Side-chain changes in a minibinder for human C11orf68

The target was the human UPF0696 protein C11orf68. Its binding site combined a helix near the start of the chain, rich in alanine, methionine and acidic residues, with neighboring helices and a loop.

Target sequence: EDGFTAEHLAAEAMAADMDPWLVFDARTTPATELDAWLAKYPPSQVTRYGDPGSPNSEPVGWIAVYGQGYSPNSGDVQGLQAAWEALQTSGRPITPGTLRQLAITHHVLSGKWLMHLAPGFKLDHAWAGIARAVVEGQLQVAKVSPRAKEGGRQVICVYTDDFTDRLGVLEADSAIRAAGIKCLLTYKPDVYTYLGIYRANRWHLCPTLYESRFQLGGSARGSRVLDRANNVELT

Starting binder, 85 residues: SPEEIREEIEELLEKAEELLKEAEKLFKEGVDPRKAKELLMEVIKLLWEALRLAEKLGNRELLERAYELIRRAWELLLKLKELLK

Predicted complex (target, then binder):
């Protein structure tokens, strides 16, 4: 509910990265098996720690779908971190352009569209639409958080491979909307995550690069996208 | 009161640094990475609360202590993520 809550949730997400994932991998699993998998593991029912009555008996950090083209590429994360540390002691100003250049130099270019939904049918339906888009090739990789014991909102992350490629990011937004998603989407480059830069940070940087809002009848794409870093509407 | 808030921040930072040193030791030894992860989650929780209070109080020294510990904790968390990958 405040800045502390947002940063705590970011730390929980990082910890979840290190726990087991439930993965439907289109590179090794026939597309015809997707619907059964989705029915077996709805994100509103898969529990973070394997609660009684859930479909999983073991902890699950993330539920994910990998597309045919999925190729893990974190880039030069260690070099990125070293350069970031040197930059902080250099006295030079730290701006969104600084982060962009570090990401380009070290090839840490991935980013993600995020949506937050309460557990239940809307979450499970949204996830199913996204998962199908990934398996069909309109999107490349997505993940969704499992259900927390307290039942708070869950997050779906839809990845893109290059946040500097505006057209690619906008194409992913369009594919998400084509899957019937009408909620607010925010886009965050992974470079901010790797450097530990969240909403409450000492440089007052905004890790949210784009916002997408559903817009019925307003554009061919069905959404209005704002570039938060440059305060420019892209659509 | 401002004095009570300052004391709370100092307690949070002291505990966070203690747990961080323990997590750093466990990581260096390679003995129990799951325990190191658990300690780091608690460290980060304590540090973000300390940072929130230090911002409210406006105390530069405490803010800088919190930021430095946050940097160390996040760096170690990423190293653990690579190790457990």
């Amino acid at each position: 509910e405040d800045g502390f809550t947002a940063e705590h949730l970011a730390a929980e997400a990082m910890a979840a990265d290190m726990d087991p994932w439930l993965v439907f991998d289109a590179r090794t699993t026939p597309a015809t098996e997707l619907d059964a998998w989705l029915a077996k593991y709805p994100p509103s029912q898969v529990t973070r720690y394997g609660d009684p009555g859930s479909p999983n008996s073991e902890p699950v950090g993330w539920i994910a779908v990998y597309g045919q083209g999925y190729s893990p590429n974190s880039g030069d994360v260690q070099g990125l971190q070293a350069a970031w540390e040197a930059l902080q002691t250099s006295g030079r100003p730290i701006t969104p352009g600084t982060l962009r250049q570090l990401a380009i130099t070290h090839h840490v270019l991935s980013g993600k569209w995020l949506m937050h939904l309460a557990p239940g049918f809307k979450l499970d339906h949204a996830w199913a639409g996204i998962a199908r888009a990934v398996v069909e090739g309109q999107l490349q990789v997505a993940k969704v958080s499992p259900r927390a014991k307290e039942g708070g909102r869950q997050v779906i992350c839809v990845y893109t491979d290059d946040f500097t490629d505006r057209l690619g990011v906008l194409e992913a937004d369009s594919a998400i909307r084509a899957a019937g998603i009408k909620c607010l989407l925010t886009y965050k480059p992974d470079v901010y995550t790797y450097l530990g830069i969240y909403r409450a940070n000492r440089w007052h940087l905004c890790p949210t690069l784009y916002e997408s809002r559903f817009q019925l009848g307003g554009s061919a794409r069905g959404s209005r996208v704002l570039d938060r870093a440059n305060n420019v509407e892209l659509t | 009161s401002p004095e009570e808030i300052r004391e709370e921040i100092e307690e949070l930072l002291e505990k966070a640094e203690e747990l961080l040193k323990e997590a750093e030791k466990l990581f260096k030894e390679g003995v129990d990475p799951r325990k190191a992860k658990e300690l780091l989650m608690e460290v980060i929780k304590l540090l973000w609360e300390a940072l929130r209070l230090a911002e409210k109080l406006g105390n530069r020294e405490l803010l800088e202590r919190a930021y430095e510990l946050i940097r160390r904790a996040w760096e170690l968390l990423l190293k653990l993520k690579e190790l457990l990958k």

All structures and outcomes here came from computational predictions and comparisons between them, and none was measured.

The binder met the target through its second and third helices. Binder Met41 and Ile44 lay against target Ala11, while Trp74 reached from that alanine and Met14 to target Tyr198. Binder Leu77, Leu78 and Leu84 covered the patch around target Met14 and Met18. Salt bridges joined binder Lys37, Glu64, Arg71 and Lys81 to target Asp19, Arg202, Glu85 and Asp17, respectively. Each variant was made by mutating the running best binder.

The first variant, Trp48Val/Trp74Ile/Lys81Thr, ranked about level with the starting design, which was retained. Binder Val48 touched target Glu12 in place of Phe4, Glu7 and Ala200. Ile74 still met target Met14 and Tyr198 but could not supply tryptophan's hydrogen bond to the Thr193 backbone, and Thr81 gave up the salt bridge to target Asp17. The binder also sat differently on the target, which may have offset these losses.

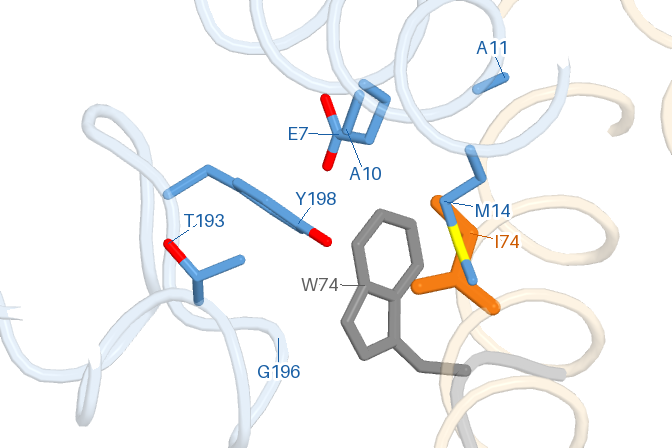
Trp74Ile, with the old side chain in gray, the new one in orange and target residues, including Ala10, Met14 and Tyr198, in blue. These views use one predicted model apiece and draw its polar contacts as dashes; only those that persist from model to model count as bonds in the text.

Ile44Trp/Arg71Asn/Trp74Leu scored below the starting design. The binder could not be placed reliably, so its new contacts were unknown. The mutations added a bulky ring where isoleucine had met target Ala11, removed the charge that had paired with target Glu85, and took away the broad ring at binder position 74. Any of these could have contributed.

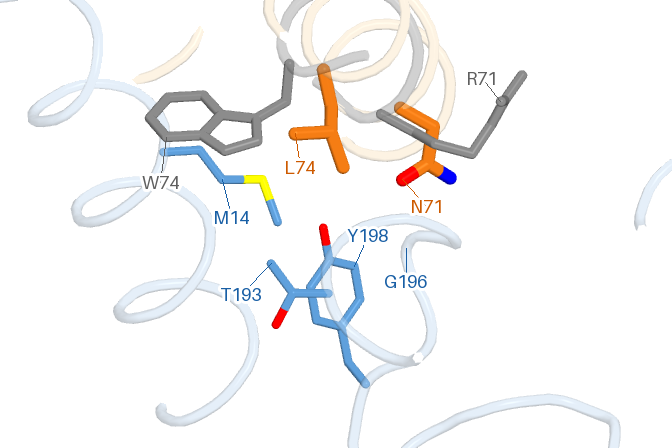
Trp74Leu and Arg71Asn, with the old binder laid onto the new pose, near target Met14, Thr193, Gly196 and Tyr198.

Lys21Glu/Ile44Met/Lys81Arg ranked better and became the running best. Binder position 21, in the first helix, had no consistent contact with the target. Met44 stayed on target Ala11, and Arg81 kept lysine's contacts with target Met14, Asp17 and Met18. Nearby, binder Leu77 gained target Ala11, Leu80 reached Met18, and the Trp74 hydrogen bond moved from the backbone of target Thr193 to that of Tyr194. A closer fit of the third helix may explain the gain.

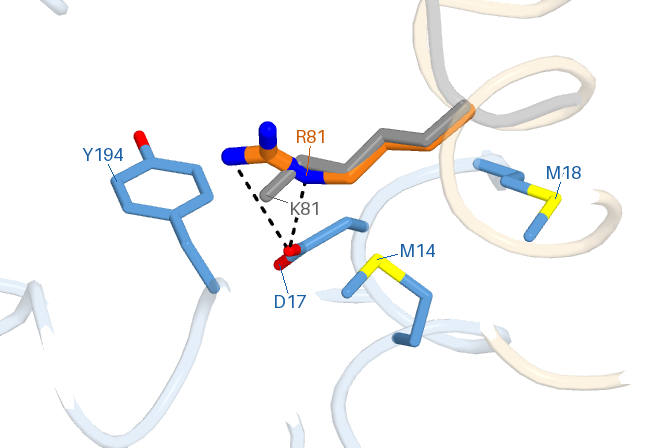
Lys81Arg beside target Met14, Asp17, Met18 and Tyr194.

Met44Leu, made alone, was predicted to improve binding and was carried forward. Leucine only grazed target Ala11, where methionine had packed, and the newly gained contacts of binder Leu77 and Leu80 disappeared. The contacts therefore did not explain the improvement.

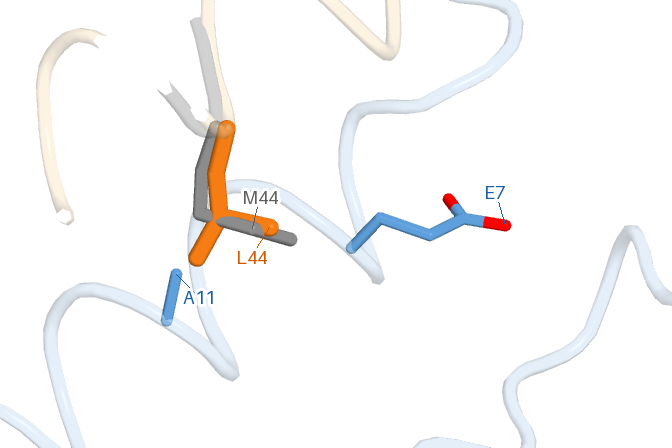
Met44Leu near target Glu7 and Ala11.

Leu44Phe/Arg60Glu left the modelled interaction essentially unchanged and was not kept. Phenylalanine restored fuller contact with target Ala11, while binder position 60 stayed out of the interface. Binder Lys45 gained target Phe4 and His8, and Trp48 formed a hydrogen bond to target Glu7, but binder Leu51 and Arg52 left Phe4. Gains and losses along the second helix may have cancelled.

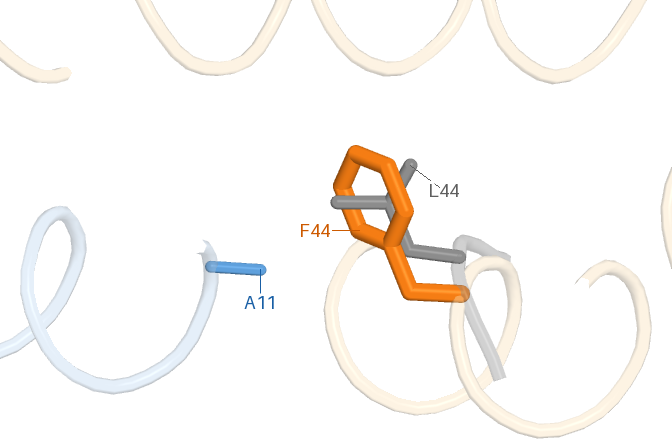
Leu44Phe opposite target Ala11.

With Leu44Phe/Ile70Leu, the modelled interaction got weaker. Binder Phe44 again rested on target Ala11. Leu70 reached target Tyr198, which isoleucine had not, and binder Trp48 also moved onto that tyrosine while Trp74 lost it. Since Phe44 had been tolerated in the previous variant, a plausible reading is that Leu70 disturbed the packing around Tyr198.

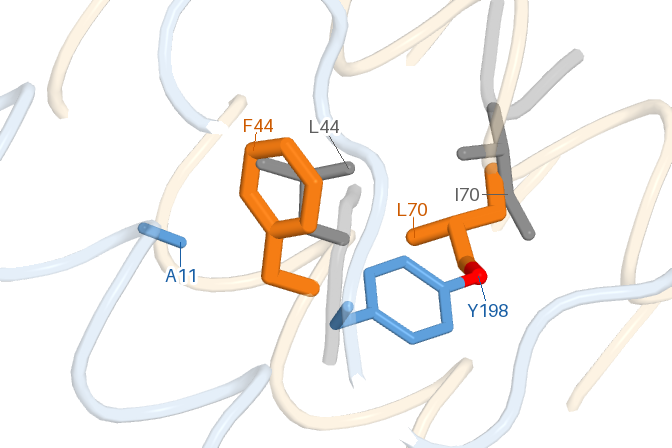
Leu44Phe and Ile70Leu with target Ala11 and Tyr198.

Lys37Arg/Glu38Met/Leu44Phe/Tyr67Trp/Glu75Gln scored above the running best and replaced it. Binder Arg37 kept the salt bridge to target Asp19 and added a hydrogen bond to the Ala15 backbone. Phe44 covered target Ala11, and the larger ring of Trp67 extended from target Arg202 to Ala200. Met38 had no regular partner.

The clearest chemical change was at binder position 75, where glutamate had sat close to the negative charge of target Glu85. Neutral glutamine hydrogen-bonded to that residue instead, and also made a backbone hydrogen bond with target Gln81. Relieving the repulsion probably helped, although no one mutation in this group could be given the credit.

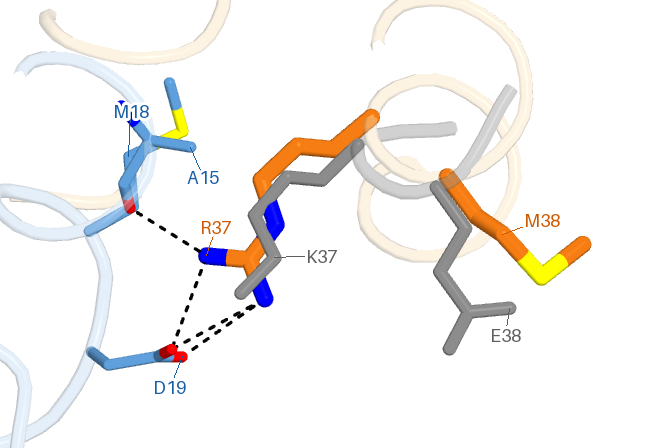
Lys37Arg and Glu38Met with target Ala15, Met18 and Asp19.

Met38Glu/Glu64Ser ranked worse. Neither binder position had a persistent target contact before or after, although Glu64 had paired with target Arg202 in the starting design. Elsewhere, binder Leu77 lost target Ala11, while Arg52 and Arg71 gained contacts. These shifts offered no clear cause for the decline.

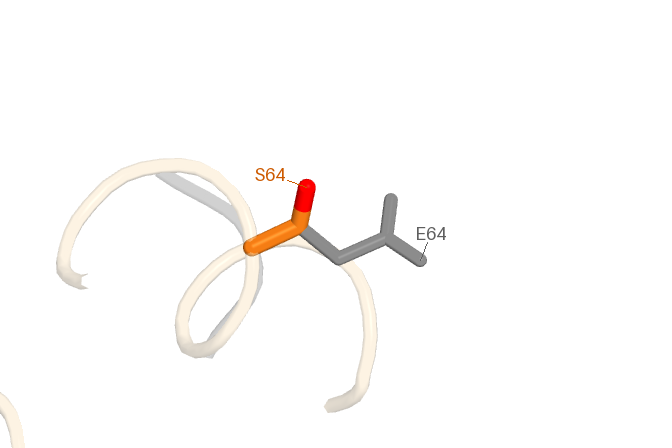
Glu64Ser, with no target residue close enough to be drawn.

Met38Glu/Leu80Met was predicted to impair binding. Methionine at binder position 80 touched target Met18, as leucine had, and Glu38 remained off the interface. However, binder Arg34 lost its salt bridge to target Asp19, and binder Arg37 and Met41 lost packing against target Ala15 and Ala11, respectively. The second helix may thus have been less well seated.

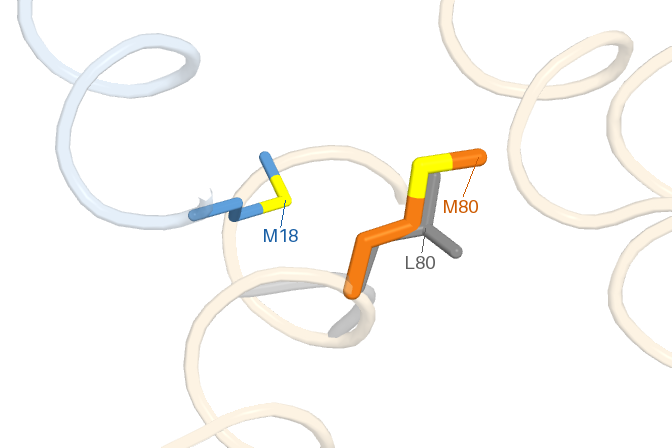
Leu80Met beside target Met18.

Met38Glu/Leu80Phe scored far below the running best. Despite its size, binder Phe80 made only glancing contact with target Met18. Binder Met41, Trp48 and Trp74 lost their contacts with target Ala15, His8 and Leu195, respectively, and binder Arg71 came near the like charge of target Arg202. The rigid ring may have fitted poorly where leucine had sat, though its effect was not separated from that of Glu38.

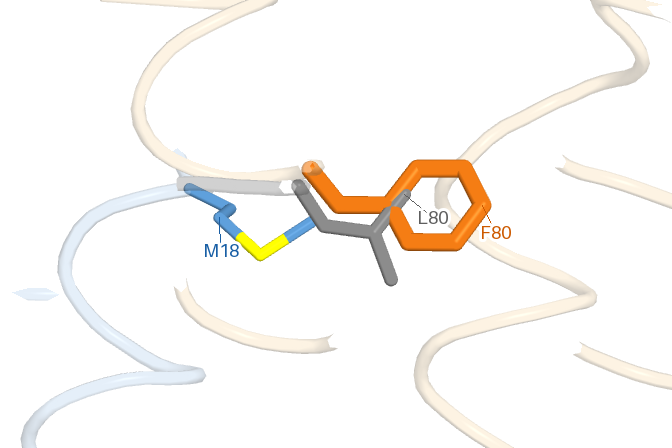
Leu80Phe beside target Met18.

Met38Glu/Leu51Phe also ranked far worse. Binder Leu51 had rested against target Phe4, whereas phenylalanine found no lasting partner. Binder Trp48 left target His8 and the salt bridge from Arg71 to target Glu85 broke, losses that a new contact between binder Trp67 and target Trp203 apparently did not repay. A larger hydrophobic side chain had again failed to give more contact.

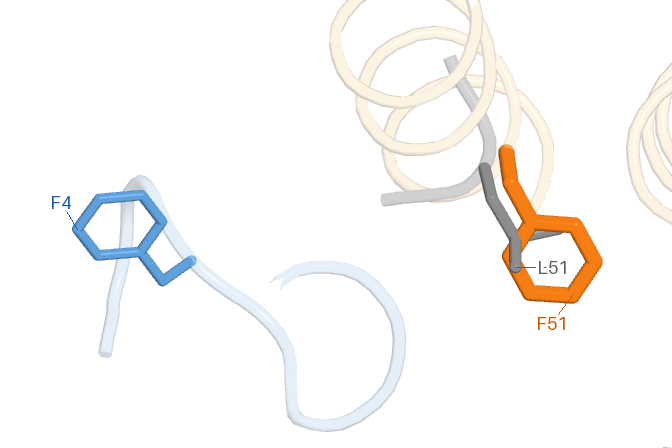
Leu51Phe near target Phe4.

Met38Glu/Leu78Met ranked slightly better, and both mutations entered the running best. Binder Met78 kept leucine's contacts with target Met14, Gln81 and Tyr194 but not Val77, while binder Trp74 gained packing on target Tyr194 and lost Ala10. Flexible, unbranched methionine may have let the neighboring tryptophan settle differently. The result also showed that Glu38, shared by the preceding four variants, was compatible with an improvement.

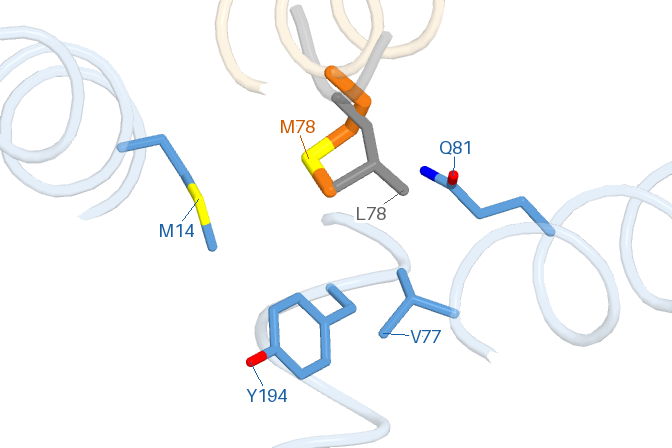
Leu78Met among target Met14, Val77, Gln81 and Tyr194.

Arg71Lys/Met78Leu made the modelled interaction much weaker. Binder Lys71 still formed the salt bridge to target Glu85, but Leu78 touched only Met14, giving up target Gln81 and Tyr194. Binder Trp74 lost its hydrogen bond to the Tyr194 backbone, and Met41 and Lys45 lost target Ala15 and His8. Mutations that preserved charge and hydrophobic character had evidently not preserved the fit.

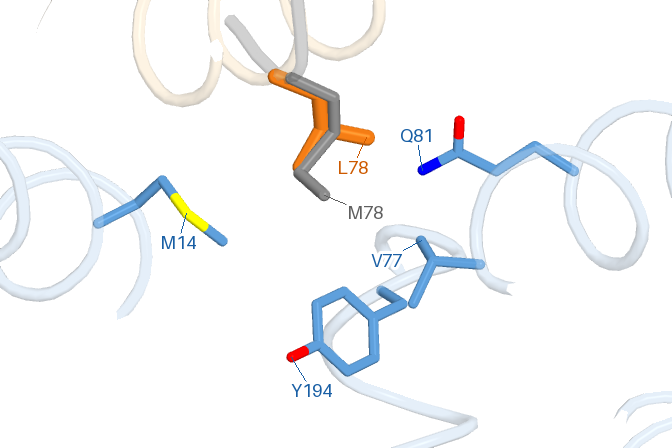
Met78Leu with target Met14, Val77, Gln81 and Tyr194.

The single mutation Leu80Ala scored below the running best. Alanine still touched target Met18, but binder Leu77 lost that methionine, Met41 lost target Ala15, and Glu64 lost a salt bridge to target Arg202. Leucine's greater bulk probably supported the packing around Met18 in a way that a methyl group could not.

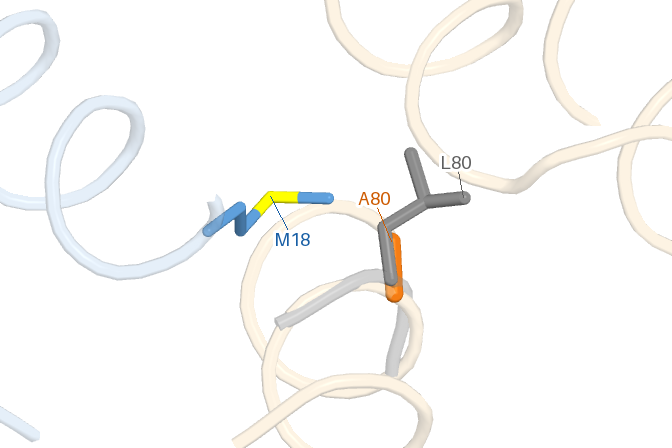
Leu80Ala beside target Met18.

Glu7Lys/Glu14Lys/Met78Leu ranked worse. Both charge reversals lay in the binder's first helix and made no sustained target contact. Binder Leu78 met target Val77 and Tyr194 but lacked methionine's contacts with Met14 and Gln81, and binder Trp67 slipped off target Ala200 and Asn201. Either the altered packing or a longer-range effect of charge could have been responsible.

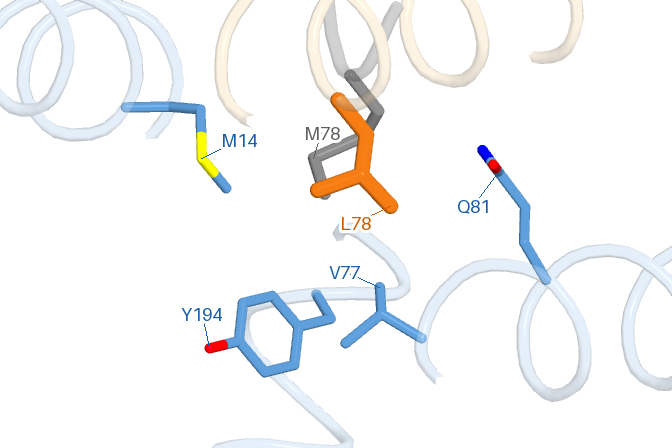
Met78Leu near target Met14, Val77, Gln81 and Tyr194.

Leu19Lys/Ile70Val/Lys79Arg scored about the same as the running best, which stayed in place. None of these binder positions engaged the target consistently, before or after, and the scattered contact changes elsewhere seemed to balance. Unlike the leucine tried earlier at position 70, valine did not settle against target Tyr198.

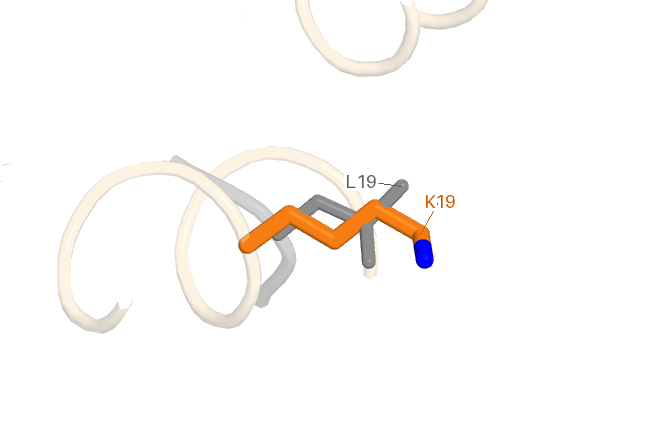
Leu19Lys, with no target residue near enough to be shown.

Arg72Glu/Met78Leu was predicted to impair binding. Binder position 72 had no stable target partner with either charge. Leu78 retained methionine's partners and added target Val77, so the local contacts did not account for the result. Farther away, binder Lys45 lost target His8, and Trp67 again lost target Ala200 and Asn201. Every return to Leu78 had ranked worse, which suggested a preference for methionine, although other mutations always came with it.

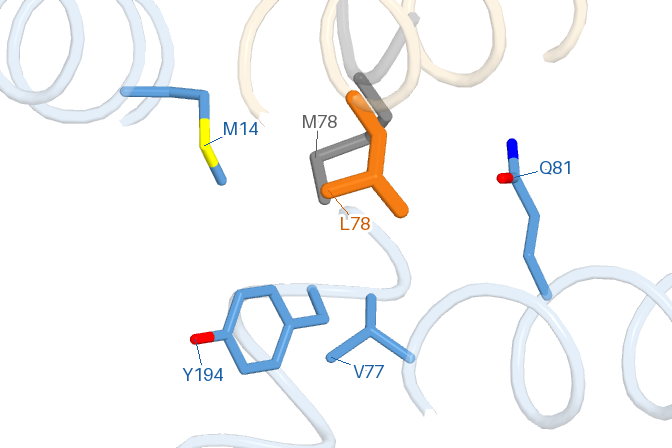
Met78Leu alongside target Met14, Val77, Gln81 and Tyr194.

The best design overall was the one produced by Met38Glu/Leu78Met. It differed from the start by Lys21Glu/Lys37Arg/Ile44Phe/Tyr67Trp/Glu75Gln/Leu78Met/Lys81Arg and ranked far better, with an interface predicted at moderate confidence.

Final binder: SPEEIREEIEELLEKAEELLEEAEKLFKEGVDPRKARELLMEVFKLLWEALRLAEKLGNRELLERAWELIRRAWQLLMKLRELLK

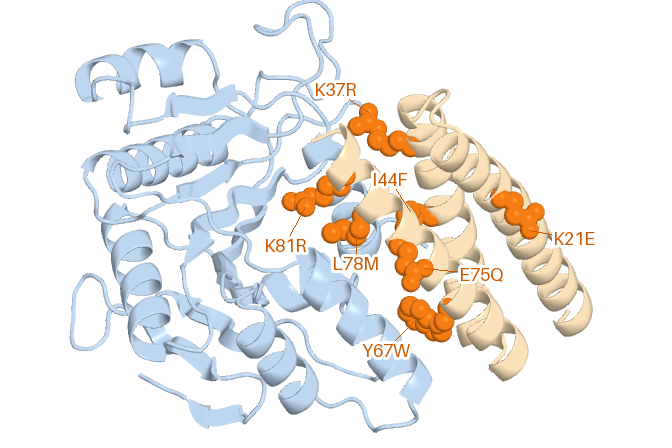
The whole final complex, with the target in pale blue, the binder in pale orange and the side chains that differ from the start as orange spheres.

The predictions favored a binder that covered target Ala11, Met14 and Met18 with hydrophobic side chains. In the best design these were Phe44, Trp74, Leu77, Met78, Leu80 and Leu84, with Met41 and Trp48 extending the contact along the same target helix. Trp74 also hydrogen-bonded to the backbone of target Tyr194, although an early variant lacking both Trp48 and Trp74 held level in another pose. Single mutations supported leucine over alanine at binder position 80 and leucine over methionine at 44. The evidence for Phe44 and Met78 came only from combinations.

Around this core, the predictions favored complementary polar groups: binder Arg34 and Arg37 facing target Asp19, Arg81 facing Asp17, and Arg71 with neutral Gln75 facing Glu85. Binder Glu64 and Trp67 supplied an acid and a broad ring for target Arg202. The changes to avoid, with the caution that each was tried alongside other mutations, were phenylalanine at binder position 51 or 80, methionine at 80, leucine at 70, a return to leucine at 78 and replacement of Arg71.